Side-chain changes in a nanobody against a peptidase M15A domain protein

The target, a peptidase M15A C-terminal domain-containing protein from Synergistaceae: MADLRRFKCRCCGECRMDPRYLKLFDALEDRWGPLRVTSGYRCQRHNRAVGGVAHSLHTKGLAADVACVKARQPELGEMAKALGFNQVVLYPMRGFVHLGVKT

The starting nanobody: EVQLVESGGGVVQPGGSLRLSCVASRITEPIEVAAWYRQTPGNQRDWLATIVEGFPPAYADSVKGRFTVSRDNAKNTVYLQMNSLRPEDTALYYCRDALNFYWGQGTLVTVSS

Co-folded model of the target and the binder:
């Protein structure tokens, strides 16, 4: 049920999201409410341009960054972990949460 | 509809180990996302670990390194191996199908000397 357009790479428009990841993301949204995706799939070029590590989960369609105010990030992070997101990083000063699944 | 049954709880001394089982019945396919929680009286259920089909598990910091979640799809069973148990691990332990809102009835673990 996820709107795939919000996950497109901002530089090239490709959207190579892993279907298993999207299922977990849909489950998270069903529980949390709508999430604003600020970064989804990243092609290798875009990933380098934004300073991402070479094997970023974003380049594998296994991560998304979502807007979240500092005060709510701990709750969102715990909910995501309980649903199976095993790489969850809070960025309180930047206002987003990284939601990833390592394989 | 899915039915979850936890077992393997009991009384164990500090430093001991226990293996909990969660058997799923009335299913046509393995549970995709299974999670373990525990609850002490007067408190909310605390998340401990989640295992997702095809992905490595996630753990709460309080149990990382001591607890291991695993699954056996042929038996429709999810396990929680608990090592180095402490008195503060005393709780009612629940298994959950995290995608479909099903809970088991719980199995009691008591860690005391």

The site combined the target's helical residues from R20 to R31 and K81 to L83 with a surface running through G84, N86 and the V101 to T103 tail. The nanobody's CDR2 lay across much of it, while framework residue W47 rested on target K81 and A82. In CDR1, E32 formed a salt bridge with target K23, and CDR3 met target R31.

Numbering ran sequentially along each chain, without an antibody scheme. Every structure and binding outcome here came from computation rather than experiment. Each candidate was built on the working design, the best nanobody up to that point, and compared with it.

1. F55S removed a CDR2 ring that lay against target R20, L24, L62, V101 and T103. Scoring the change suggested poorer predicted binding. The serine variant could not be placed reliably, so its contacts were unknown. A small polar side chain was probably a poor substitute on this largely hydrophobic patch.

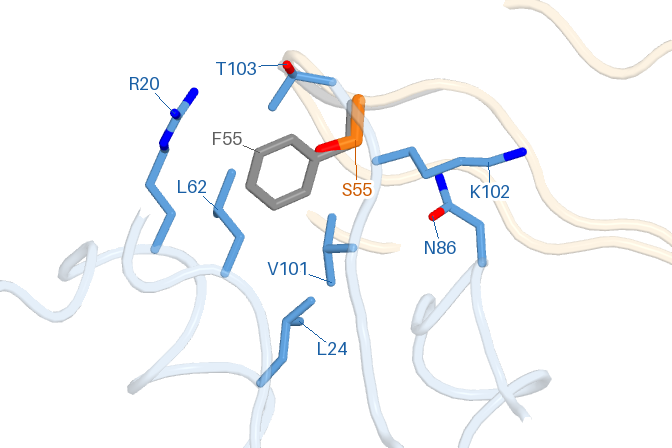
F55S laid onto the earlier design's pose, with the old side chain gray, the new one orange and target residues, including R20, L24 and V101, blue. In every panel, a dashed line is a polar contact in that particular model; the discussion ignores those that don't recur across predictions.

2. T50S trimmed a methyl group from a CDR2 threonine that sat against target A82 and G84 and hydrogen-bonded to the A82 backbone. Were it adopted, the target was expected to be held more weakly. No dependable pose emerged. Since serine retained a hydroxyl, the methyl may have mattered, either for packing or for orienting that hydroxyl.

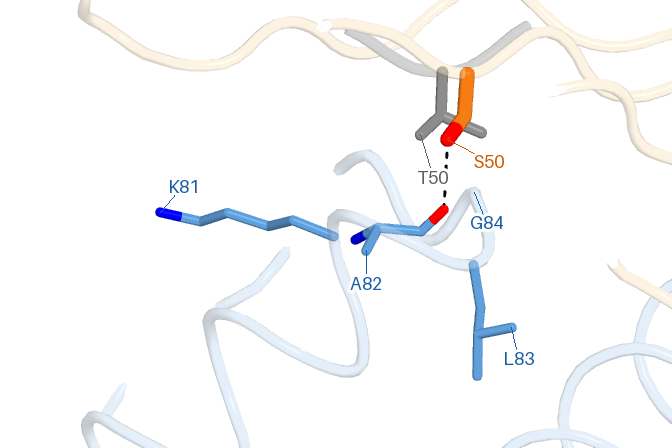
T50S beside target K81, A82, L83 and G84.

3. V33G removed a CDR1 side chain that only grazed target L24 and L83. Set against the working design, the candidate was predicted to bind worse, and its position on the target was uncertain. Such light contacts hardly explained the loss, though glycine might have loosened the loop.

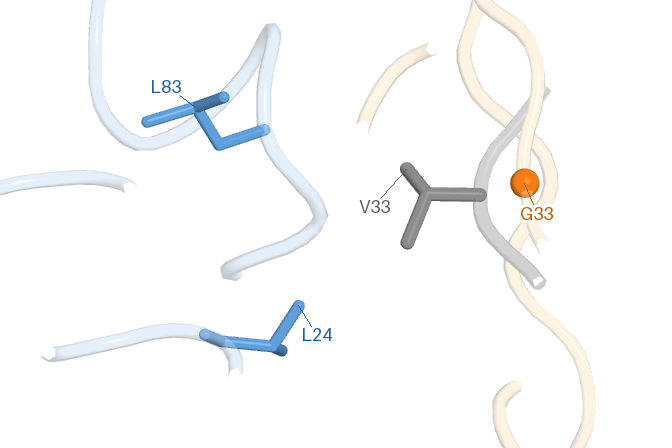
V33G with target L24 and L83.

4. L99A shortened a CDR3 leucine at the fringe of target A27 and R31. Under this change, the modelled interaction was disfavoured. The complex was too uncertain to interpret, and the leucine's marginal contacts offered no clear cause.

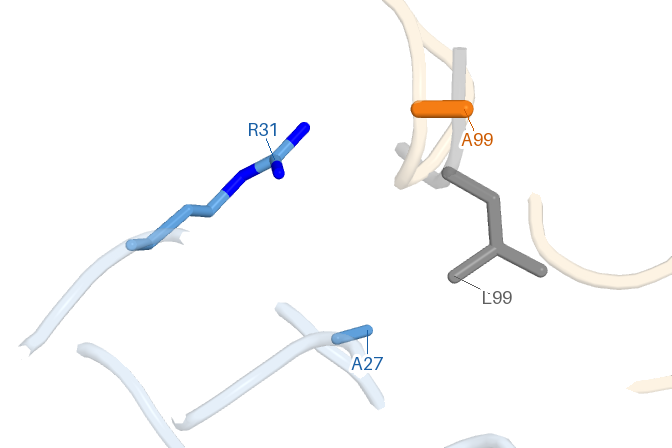
L99A near target A27 and R31.

5. F55H and F101Q replaced two binder phenylalanines, the first on the target patch around L24 and V101, the second against target R31. Scoring the pair pointed to poorer predicted binding, with no trustworthy pose. Histidine's greater polarity may have suited the patch badly, but the two effects could not be separated.

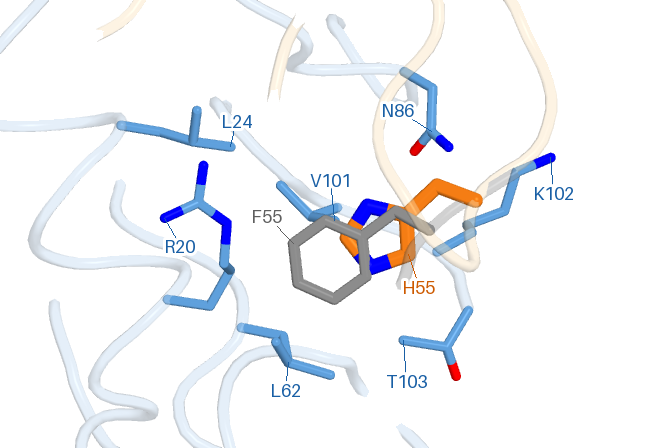
F55H among target residues including R20, L24, L62 and V101.

6. T50N and G54Y altered the CDR2 threonine bonded to the target A82 backbone and a glycine that brushed target R20. With both adopted, a weaker hold on the target was predicted. The new contacts could not be established. Asparagine might have misplaced the hydrogen bond, or tyrosine might have strained a turn suited to glycine.

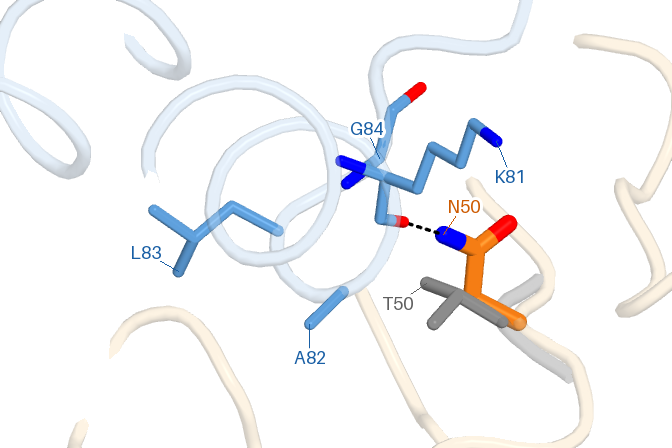
T50N alongside target K81 to G84.

7. A98I enlarged a CDR3 alanine whose backbone hydrogen-bonded to target R31. Compared with the working design, its computed binding was judged worse. There was no reliable pose to inspect, but a bulky, branched side chain could have crowded the loop and displaced that backbone.

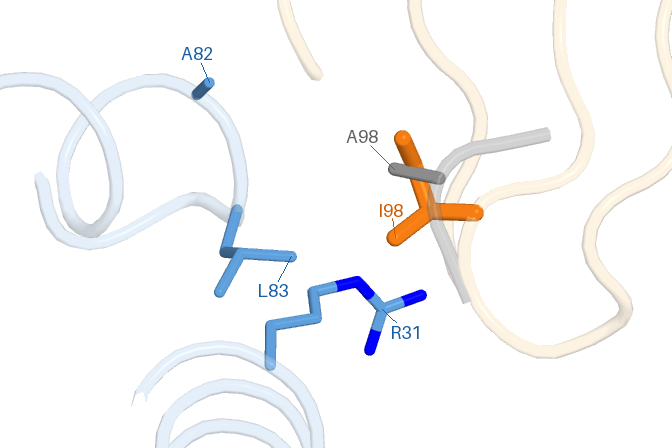
A98I with target R31, A82 and L83.

8. G54L and F55L put adjacent leucines into CDR2, replacing the glycine that skimmed target R20 and the ring lying between target R20, L24, L62, V101 and T103. In this variant, interaction with the target was predicted to be disfavoured, and its geometry remained unresolved. Either lost backbone freedom at 54 or altered packing at 55 could have been responsible.

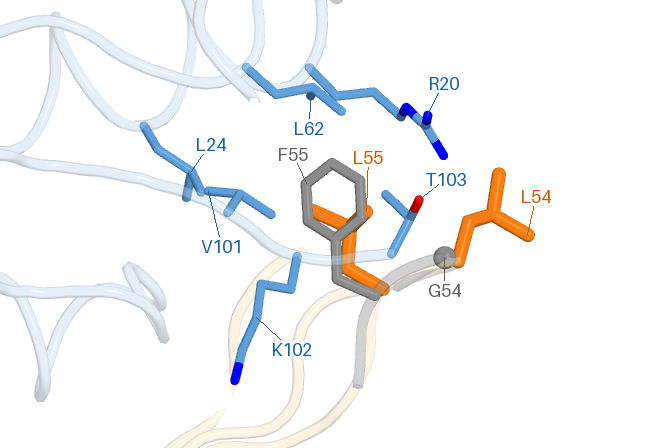
G54L and F55L with target R20, L24, L62 and V101 to T103.

9. F55L was next paired with L99I, changing the same CDR2 ring and the CDR3 leucine that lightly touched target A27 and R31. The calculation suggested poorer binding and gave no convincing placement. Both changes preserved hydrophobic character, so side-chain shape probably mattered at one or both positions.

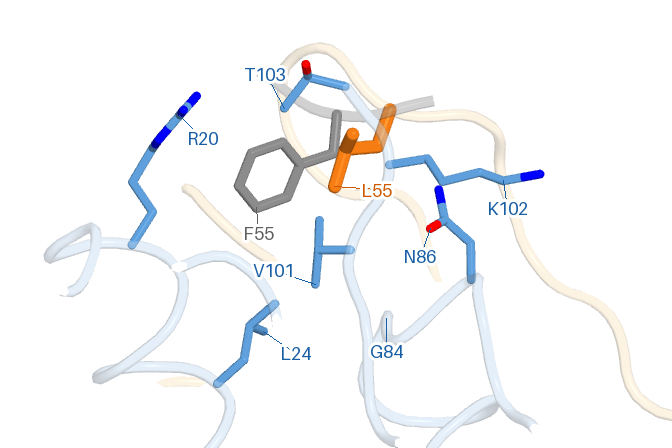
F55L near target residues including R20, L24, G84 and V101.

10. V52L lengthened a CDR2 valine nestled against target L24 and G84. If it were adopted, the target was expected to be gripped less firmly. The variant had no well-defined pose. Leucine's extra reach may have been hard to accommodate where the chains already approached closely.

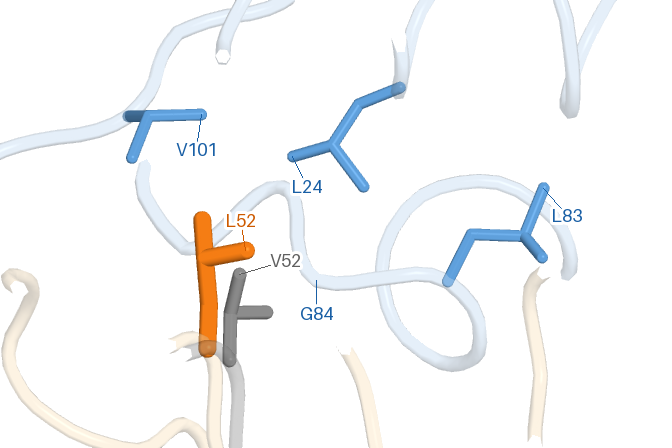
V52L beside target L24, L83, G84 and V101.

11. A35G removed a CDR1 methyl group that just reached target A82. Weighed against the working design, the candidate had worse predicted binding and no secure placement. That faint contact explained little, although alanine may have helped keep the nanobody's own backbone ordered.

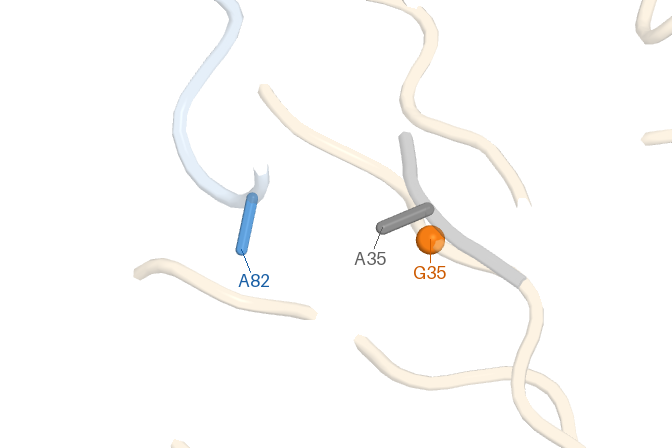
A35G next to target A82.

12. F55P exchanged the CDR2 ring on the target's L24 and V101 patch for a proline, directly before binder P56. Under this change, the computed interaction was disfavoured, so the starting nanobody remained the working design. No contacts could be assigned with confidence. Consecutive prolines may have distorted the loop, besides giving up the ring's packing.

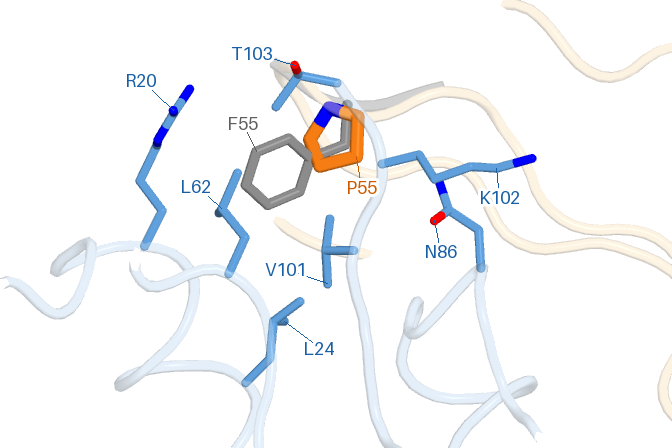
F55P laid onto the earlier design's pose, with target residues including R20, L24, V101 and T103.

13. F55Y and A58N added a hydroxyl to that ring and an amide to a CDR2 alanine resting on target N86. Scoring the pair suggested better predicted binding, and both changes entered the working design. Y55 still lay against target R20, L24, V101 and T103, though no longer L62, and hydrogen-bonded to target D18 and the Y21 backbone. N58 kept the N86 contact and bonded to the backbones of target K81 and F85. Nearby, binder E53 gained packing and a backbone hydrogen bond with target R20, while binder T50 lost touch with target G84. Both new side chains seemed to find polar partners while preserving most of the packing, but neither could be credited alone.

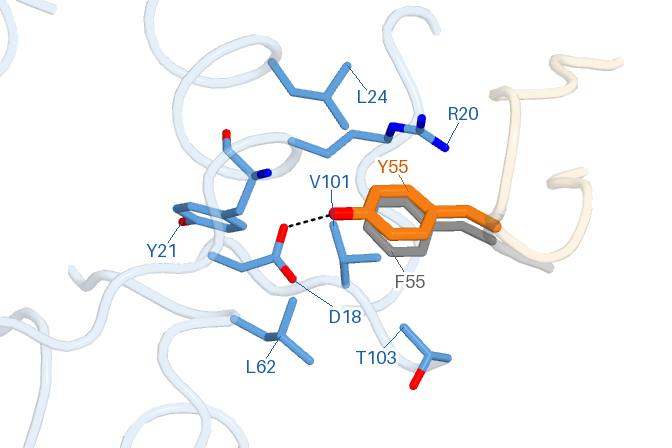
F55Y with target D18, R20, Y21, L24, L62, V101 and T103.

14. P56L replaced a CDR2 proline that, in the new working design, leaned on target T103. With leucine adopted, the target was predicted to be held more tightly, and the change was kept. L56 lay against target K102 and T103, and its backbone hydrogen-bonded to target N86 and the K102 backbone. Binder E32 gained a salt bridge with target R20, and T50 regained target G84. Proline has no backbone NH to donate, so leucine plausibly helped by allowing main-chain pairing with the target's tail, as well as by covering more of it.

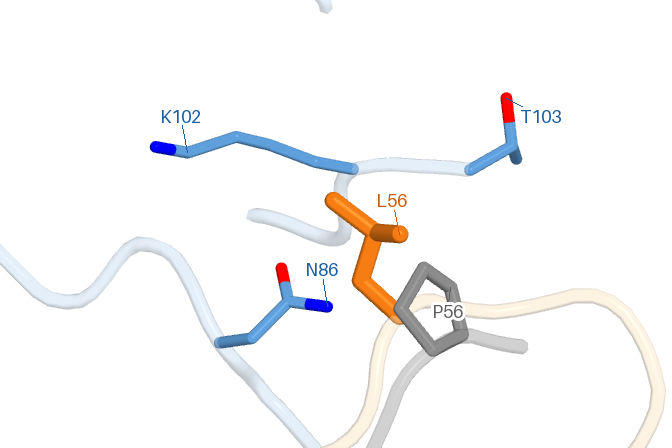
P56L beside target N86, K102 and T103.

15. Y55V removed the binder tyrosine that bonded to target D18 and Y21 and covered R20, L24, V101 and T103. Against the working design, its predicted binding was judged about equivalent, and tyrosine stayed. V55 contacted only target V101. Binder G54 gained a backbone hydrogen bond to target R20, but E32 and V52 lost their contacts with that arginine, and T50 lost target G84. The thinner contacts did not explain the tie. Perhaps L56 and N58 now secured the loop well enough to make position 55 less critical.

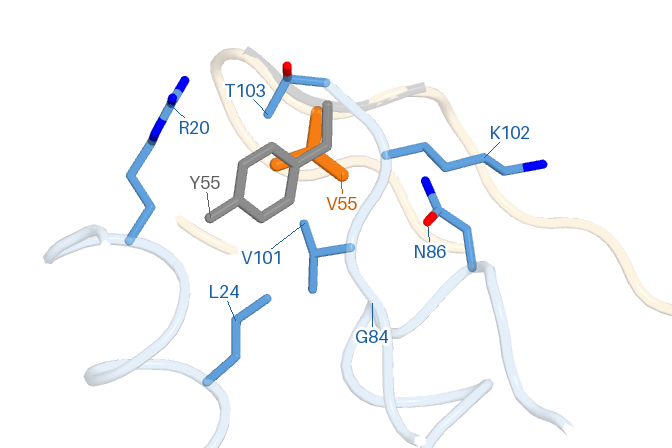
Y55V among target residues including R20, L24, V101 and T103.

16. F101S replaced the CDR3 ring lying against target R31. Under this change, the modelled interaction was favoured, and serine was carried forward. S101 hydrogen-bonded to R31, suggesting that a small polar partner served this arginine better than an aromatic face. The earlier glutamine here had been combined with F55H in the starting design, so it was no independent test of that idea.

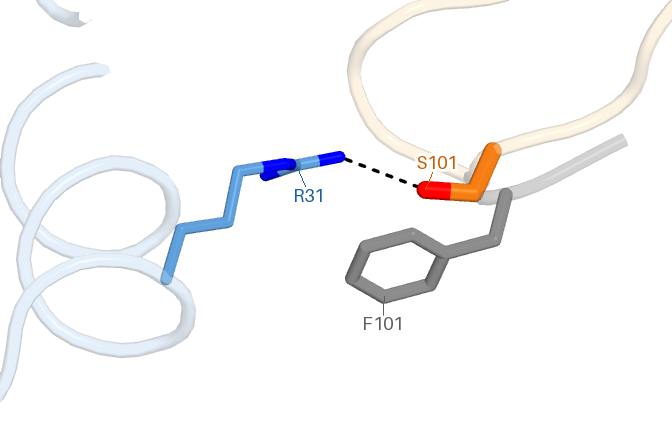
F101S with target R31.

17. A34M enlarged a CDR1 alanine that had no persistent contact with the target. Scoring it suggested essentially unchanged predicted binding, and alanine was retained. Methionine likewise found no lasting partner on the target, which probably explained why it made so little difference.

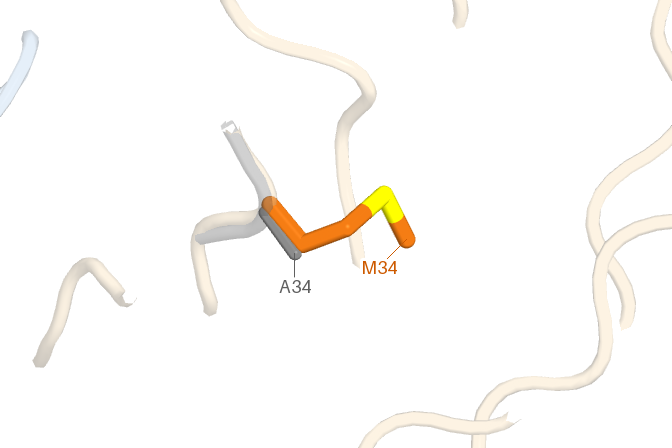
A34M, with no target residue close enough to be drawn.

The best design overall carried F55Y, P56L, A58N and F101S. It was predicted to bind far better than the starting nanobody, and its interface was modelled with confidence.

Its sequence: EVQLVESGGGVVQPGGSLRLSCVASRITEPIEVAAWYRQTPGNQRDWLATIVEGYLPNYADSVKGRFTVSRDNAKNTVYLQMNSLRPEDTALYYCRDALNSYWGQGTLVTVSS

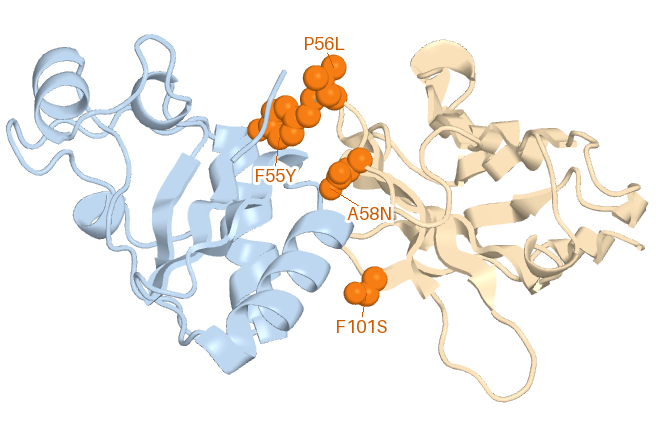
The whole final complex, with the target pale blue, the nanobody pale orange and the side chains that differ from the start as orange spheres.

Taken together, the predictions favoured an interface carried by CDR2, with packing reinforced by hydrogen bonds to the target's backbone. At binder position 56 they preferred leucine to proline, offering a free NH and a hydrophobic side chain to the target's tail at K102 and T103. They also favoured the pairing of asparagine at 58, reaching the target K81 and F85 backbones, with tyrosine at 55, spanning the hydrophobic patch to target D18. The ring was not indispensable, since valine did about as well once L56 and N58 were present.

Around that core, the predictions preferred compact, beta-branched residues at binder 50 and 52, threonine and valine respectively. Facing target R31, they favoured a small hydroxyl-bearing side chain at binder 101 and alanine over isoleucine at 98. Binder E32 supplied a negative charge for target R20 and K23, and W47 covered target K81 and A82, although neither was varied. Nor was binder R96, which remained close to the like charge of target R31.

The changes to avoid, at least in the starting background, were serine or proline at 55, serine at 50, extra bulk at 52 or 98, and trimming V33, A35 or L99, however little those three touched the target. Large residues at 54 appeared only in disfavoured pairs, so the predictions gave tentative support to keeping glycine there.